# Nanobody design against a DUF2441 domain-containing protein

The starting design is a nanobody (VHH) that sits against a DUF2441 domain-containing protein, using its framework as well as its CDR loops. The target sequence may be one domain of that protein. All structures and binding effects here are predictions, not experimental findings.

Target: MEQYTTYRVKGKEIGLTFLFKYTLNGDLNGFEVAEGVLEDKQMSWLFSPRFPATESLIKANWINNTDICSKFDISIKPADISFNAMWTIFEYKVGKLEAEKEYKKMKEAEIIECMIAIPGYLKHIRENSIAQIHLCRYISKKRYQDELPTSPKGKNENPLLRNLAYKKTEK

Starting design: EVQLVESGGGLVQAGGSLRLFCAASGFTLSQYNIAWLRQAPGKRREWVALILPRSGTVYADSVKDRFTISRDNAKNTVSLQMNSLKPEDTAIYFCARGGPGGIDLWGQGTQVTVSS

The predicted pose of the binder on its target:
Amino acid sequence: MEQYTTYRVKGKEIGLTFLFKYTLNGDLNGFEVAEGVLEDKQMSWLFSPRFPATESLIKANWINNTDICSKFDISIKPADISFNAMWTIFEYKVGKLEAEKEYKKMKEAEIIECMIAIPGYLKHIRENSIAQIHLCRYISKKRYQDELPTSPKGKNENPLLRNLAYKKTEK
Amino acid sequence: EVQLVESGGGLVQAGGSLRLFCAASGFTLSQYNIAWLRQAPGKRREWVALILPRSGTVYADSVKDRFTISRDNAKNTVSLQMNSLKPEDTAIYFCARGGPGGIDLWGQGTQVTVSS
Repeated sequence: MEQYTTYRVKGKEIGLTFLFKYTLNGDLNGFEVAEGVLEDKQMSWLFSPRFPATESLIKANWINNTDICSKFDISIKPADISFNAMWTIFEYKVGKLEAEKEYKKMKEAEIIECMIAIPGYLKHIRENSIAQIHLCRYISKKRYQDELPTSPKGKNENPLLRNLAYKKTEK
Repeated sequence: EVQLVESGGGLVQAGGSLRLFCAASGFTLSQYNIAWLRQAPGKRREWVALILPRSGTVYADSVKDRFTISRDNAKNTVSLQMNSLKPEDTAIYFCARGGPGGIDLWGQGTQVTVSS
């Protein structure tokens, strides 16, 4: 399940609709012309520095821009940050009830921080042959705040790495 | 004095690959949005791919998963790797710079011909 916020920019009179998709980090994940065809003048206008390369830019420069909003309606579909979304991206589906209990204690900012960290955690443990911990412990011990090395030779060791025991036991 | 020069075009068989290059002179390419566009005979110019100053990339649906835009800051170039080419990819390919008021610099284009 992809977790992005989608900004739908629909022309009021112009037959154009843009979709701008941003990850939870605010990075551009996708851009689509969902309706219509870009003419040379529209391509020139769009592919200038006004192009909303980050979510911060679309919020700052498009949402409240009088000229843009006079010509376009902008609607927002927020990213799915539900427990089911987190459970899905974590992939190691053990201890669902305890994980959901821990999830319900989280503030929205903590949920977002956790979901942003999970892909990097999964990559790290796969690359270093580390057993994956249960989501409930990942949340309760705030492992999403660990400073994982970007390479196998990183100096900032995750406490998980120091206590790793290879196990495939559930629960 | 500022210019964009495309290269790497040619004739290729369907299913083949080709890599295009866009070299910038007179300015630092990494500070701008750089787009690849194409124009087939008798058709309207269409965008193909866009690379943003911070390495964000976006693609037209027709080329998504087949084409890859990338930037080499040391060589001041942008490239377009084109895989799984189809006859409908036949076109003149242009690179363009996105300036404050819109696209303000175009290359002369390079021909790509995909034979069936």

Numbering is sequential along each chain rather than by an antibody scheme. Residues are the binder's unless marked as the target's.

Framework W47 and CDR2 residues L50, L52 and V58 cover a hydrophobic patch formed by target L28, F31, F47, F51 and A53. Framework L37 and CDR3 I103 meet a target helix at M43 and S44, respectively. N33 in CDR1 hydrogen bonds to the backbone of target F47 and S48. R44 forms a salt bridge with target E39, while D61 lies near the like-charged target E32.

## L52Y

L52 packs against target F51 and A53. The L52Y variant is predicted to bind far less avidly than the working design, here still the starting sequence. No reliable pose emerges, perhaps because the tyrosine ring cannot fit where leucine does.

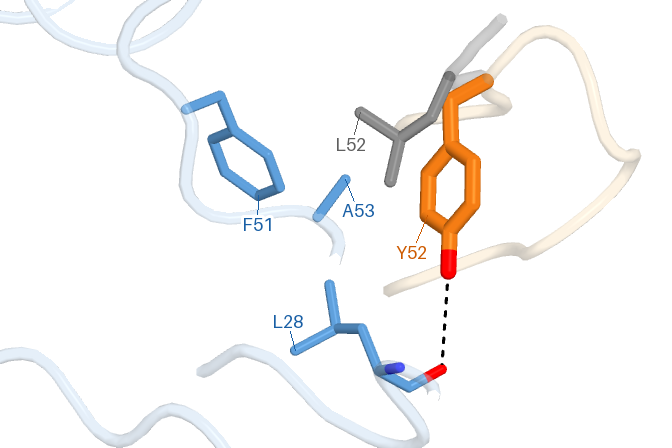
L52Y beside target L28, F51 and A53, with the old side chain gray, the new one orange and target residues blue. Throughout, dashed lines are the polar contacts of just the one model drawn; the text counts only contacts that most of the models share.

## G102L

G102 in CDR3 grazes target S44 and S48. Against the working design, G102L is predicted to leave the nanobody a much poorer binder. Its placement becomes uncertain, suggesting that the loop needs glycine's small size or backbone freedom here.

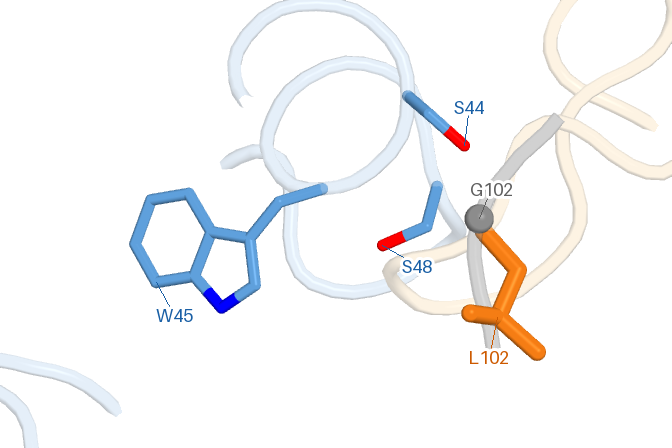
G102L laid onto the earlier pose, with target S44, W45 and S48.

## S55G

S55 in CDR2 has no steady target contact. The S55G variant is expected to show stronger binding than the working design, and the edit is kept. Glycine makes no steady contact either, although D61 now packs against target E32. Easier turning of the loop is a possible explanation, but the contacts do not establish it.

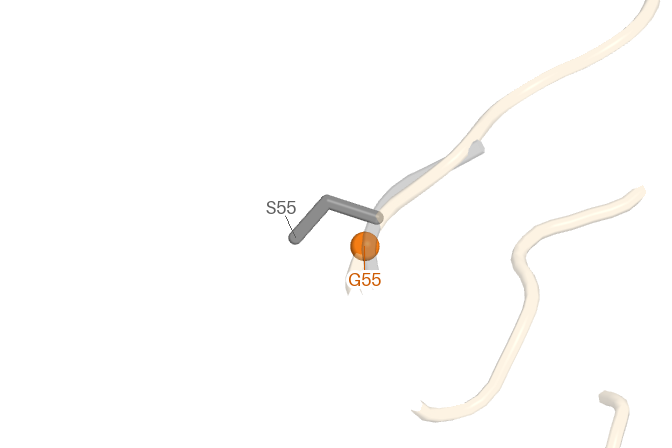
S55G, with no target residue close enough to draw.

## L50M

L50 rests against target F47 and F51. The L50M variant is predicted to bind less avidly than the working design. Methionine reaches the same rings, so the difference may lie in fit: branched leucine could fill this space better than a longer, more flexible chain.

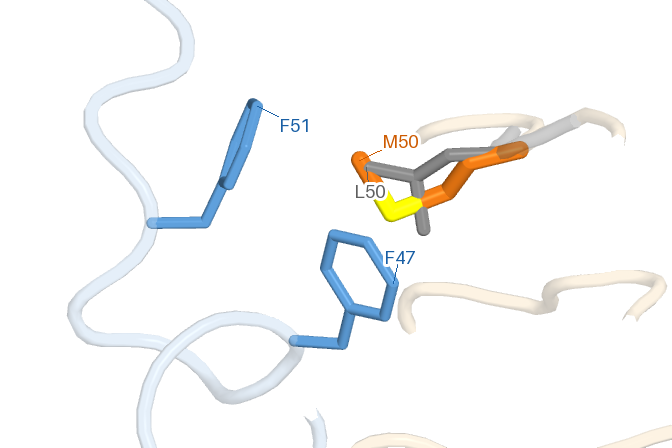
L50M with target F47 and F51.

## V58L + P100E + I103L

V58 packs against target L28 and F31, and P100 skims target S48, P49 and R50. I103 packs and hydrogen bonds with target S44. Together, these edits are predicted to make a far better binder than the working design, and all are carried forward.

L58 extends its coverage to target G30 and F51. L103 adds target M43 and keeps a backbone hydrogen bond to target S44, though the backbone-to-backbone bond goes. E100 only brushes target P49. Elsewhere, N33 regains its bond to the target F47 backbone, and D61 stops packing against target E32. Broader hydrophobic burial may explain the gain, but no single edit can be credited.

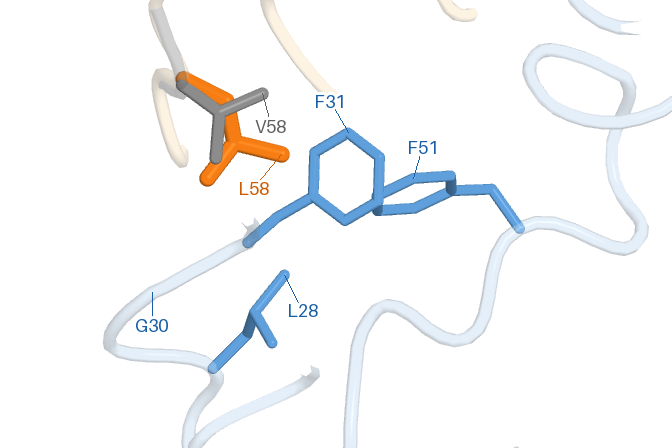
V58L with target L28, G30, F31 and F51, the old binder laid onto the new pose.

## L50G + G102Q + L103M

L50 contacts target F47 and F51, G102 grazes target S44 and S48, and L103 lies against target M43 and S44. This variant is expected to show much weaker binding than the working design. It has no dependable pose. Stripping away the L50 side chain or crowding position 102 could each contribute, but the effects cannot be separated.

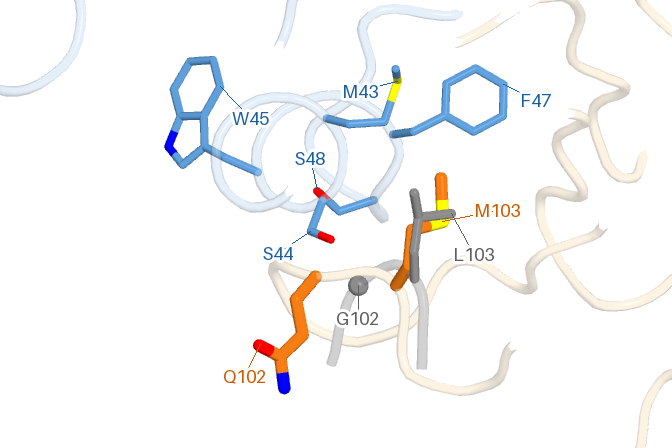
L103M and G102Q with target M43, S44, W45, F47 and S48.

## R54N + L58R + L103M

R54 has no steady contact, L58 covers target L28, G30, F31 and F51, and L103 meets target M43 and S44. As modelled, the variant is likely to bind far less avidly than the working design. No convincing pose is found. A charged arginine on the hydrophobic patch is a plausible cause, though the other edits may matter too.

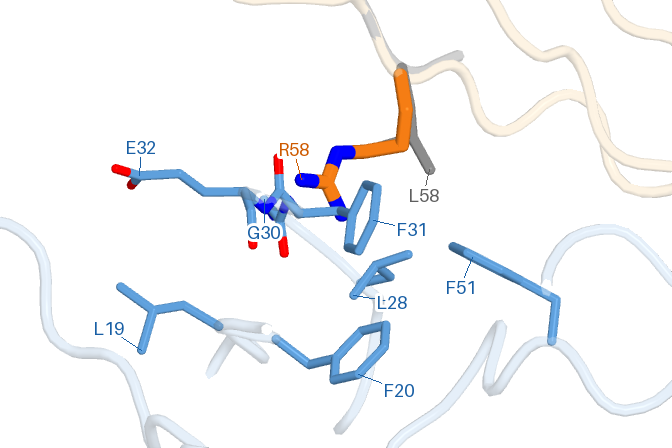
L58R laid onto the earlier pose, with target L19, F20, L28, G30, F31, E32 and F51.

## G98I

G98 in CDR3 lightly touches target F47, S48 and P49. Against the working design, G98I is predicted to leave a much poorer binder. The pose becomes unreliable, probably because a branched side chain has no room where the loop passes the target.

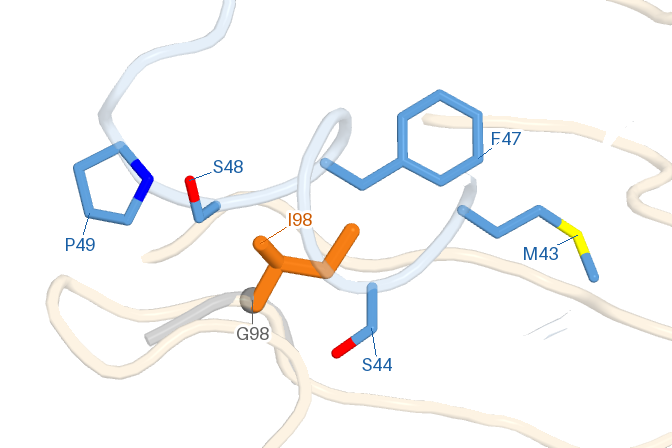
G98I laid onto the earlier pose, with target M43, S44, F47, S48 and P49.

## G99H

G99 brushes target S48 and P49. The G99H variant is expected to show far weaker binding than the working design. Histidine makes the same faint contacts, while L103 loses its packing against target M43. The ring may disturb CDR3 without adding useful contact.

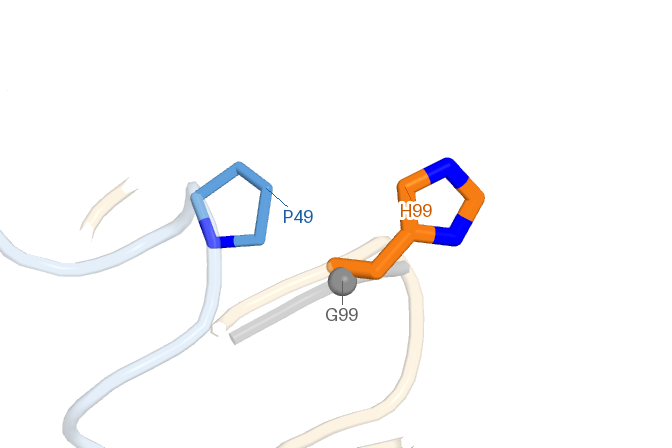
G99H with target P49.

## L52V + G101Y + G102Y

L52 packs against target F51 and A53. G101 and G102 skim target S44, and G102 also target S48. The variant is computed to bind much less avidly than the working design.

Y101 makes a backbone hydrogen bond to target R50, Y102 packs against target S44 and W45, and L103 gains a backbone-to-backbone bond with target S44. However, V52 no longer reaches target F51, and L103 loses target M43. The lost hydrophobic packing may outweigh the additions, though no edit is isolated.

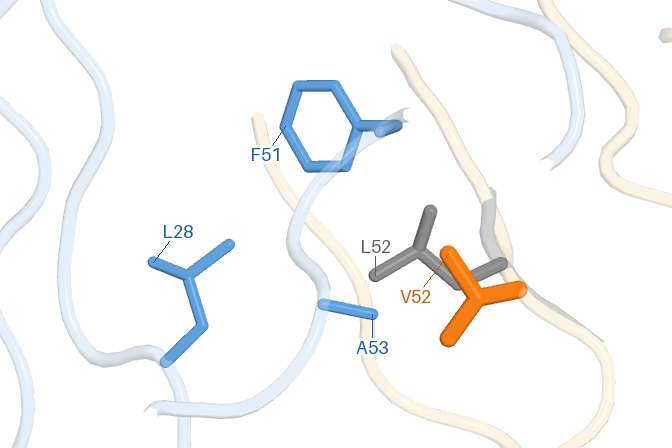
L52V with target L28, F51 and A53.

## L58S

L58 spans target L28, G30, F31 and F51. L58S is predicted to leave binding about level with the working design, which retains leucine. Serine packs only against target F31 but also hydrogen bonds to its backbone. That bond may offset the lost coverage, as the edge of a strand can offer polar partners beside hydrophobic side chains.

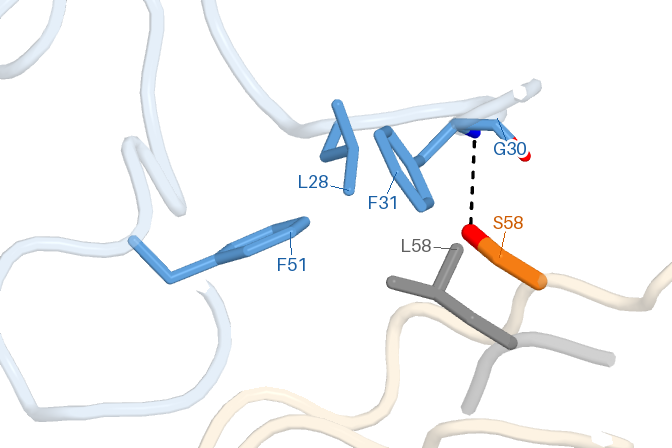
L58S with target L28, G30, F31 and F51.

## L50Y

L50 sits against the rings of target F47 and F51. The L50Y variant is expected to show much weaker binding than the working design. No trustworthy pose results. Together with the methionine outcome, this suggests a space closely matched to leucine's shape.

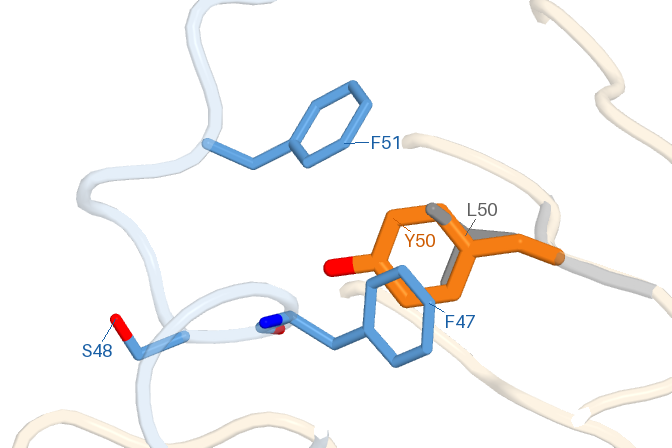
L50Y laid onto the earlier pose, with target F47, S48 and F51.

## A35L + G98R + G99S

A35 grazes target F47, G98 skims target F47, S48 and P49, and G99 brushes the latter two. As modelled, the variant is likely to bind far less avidly than the working design. Its pose is unresolved. Every edit enlarges a small residue near the target, so crowding is plausible, and would agree with G98I.

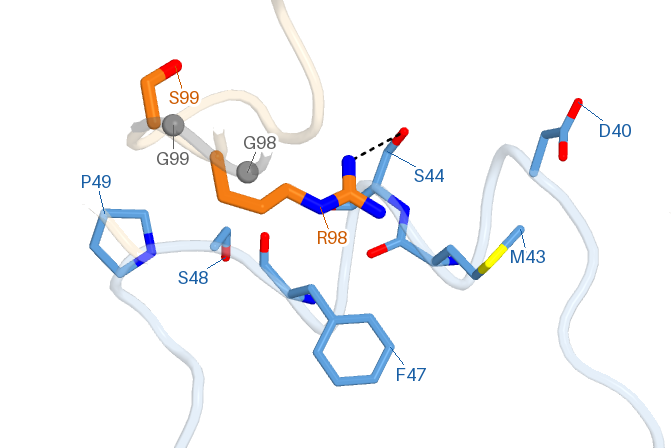
G98R and G99S with target D40, M43, S44, F47, S48 and P49.

## G99M

G99 makes only faint contact with target S48 and P49. Against the working design, G99M is predicted to give a much poorer binder. The faint contacts persist, but the pose shifts. As with histidine, a large side chain seems hard to accommodate.

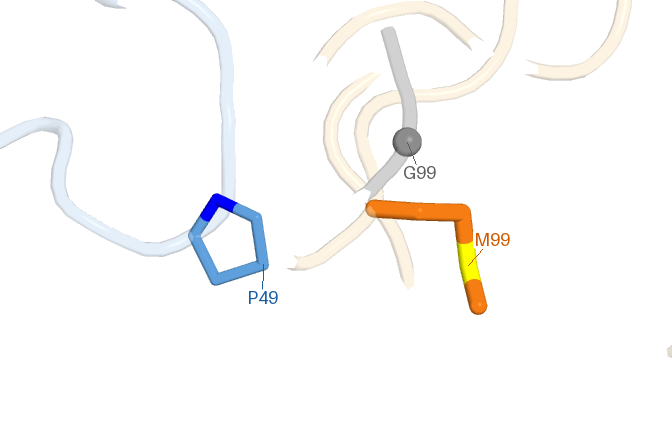
G99M with target P49.

## G56T

G56 in CDR2 has no steady target contact. The G56T variant is expected to show stronger binding than the working design, and the edit is kept. Threonine just reaches target L28, and nearby R54 now packs against target T54. The benefit may come largely from settling the loop, since threonine restricts the backbone more than glycine does.

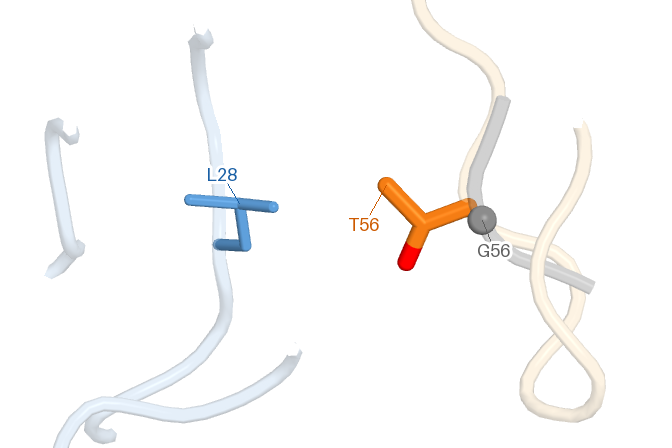
G56T with target L28.

## G99S

G99 lies lightly against target S48 and P49. The G99S variant is predicted to bind about as well as the working design, which keeps glycine. The contacts are unchanged. Serine appears small enough to fit where histidine and methionine do not.

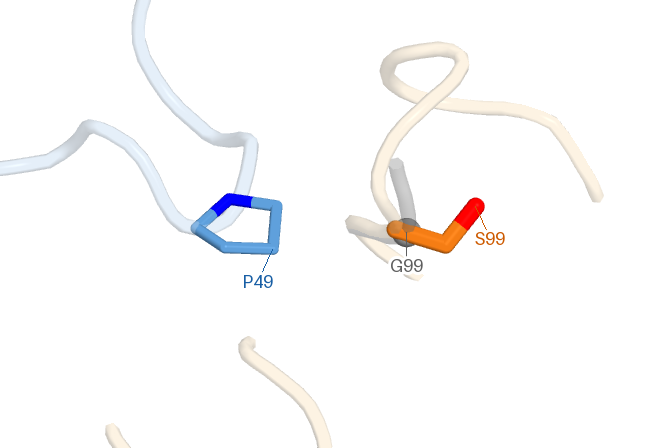
G99S with target P49.

## The resulting design

The best design carries S55G + G56T + V58L + P100E + I103L. It is predicted to bind far better than the start, and its interface is modelled with confidence.

Final design: EVQLVESGGGLVQAGGSLRLFCAASGFTLSQYNIAWLRQAPGKRREWVALILPRGTTLYADSVKDRFTISRDNAKNTVSLQMNSLKPEDTAIYFCARGGEGGLDLWGQGTQVTVSS

In this model, R54 also forms a salt bridge with target D27, and L103 reaches target F47. D61 remains near the like charge of target E32.

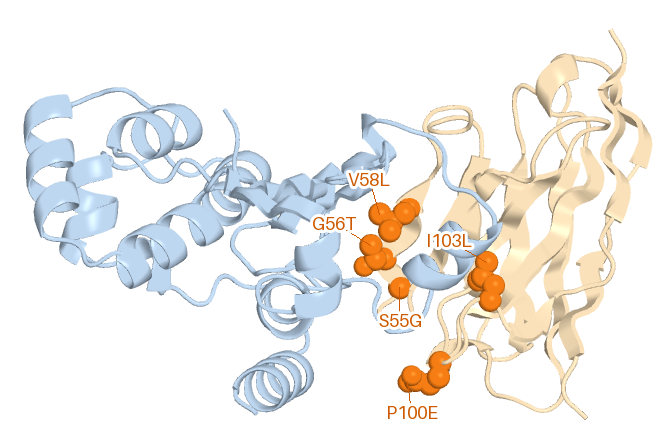
The final complex, with the target pale blue, the binder pale orange and side chains that differ from the start as orange spheres.

## What this target wants

The predictions favor closely fitted hydrophobic side chains over target F31, F47, F51 and M43. Leucine is preferred among the residues tried at binder positions 50 and 52, and it belongs to the favored combination at 58 and 103. Position 58 also accepts serine, which bonds to the target backbone.

W47 and L37 complete the hydrophobic surface, while N33 supplies backbone hydrogen bonds and R44 and R54 pair with target E39 and D27. None of these is tested by a single edit. In CDR2, glycine at 55 and threonine at 56 improve predicted binding despite little direct contact.

The models favor keeping CDR3 slim, with glycine at 98 and 102 and glycine or serine at 99. They argue against bulk at those positions, tyrosine at 50 or 52, methionine at 50 and, less certainly, arginine at 58.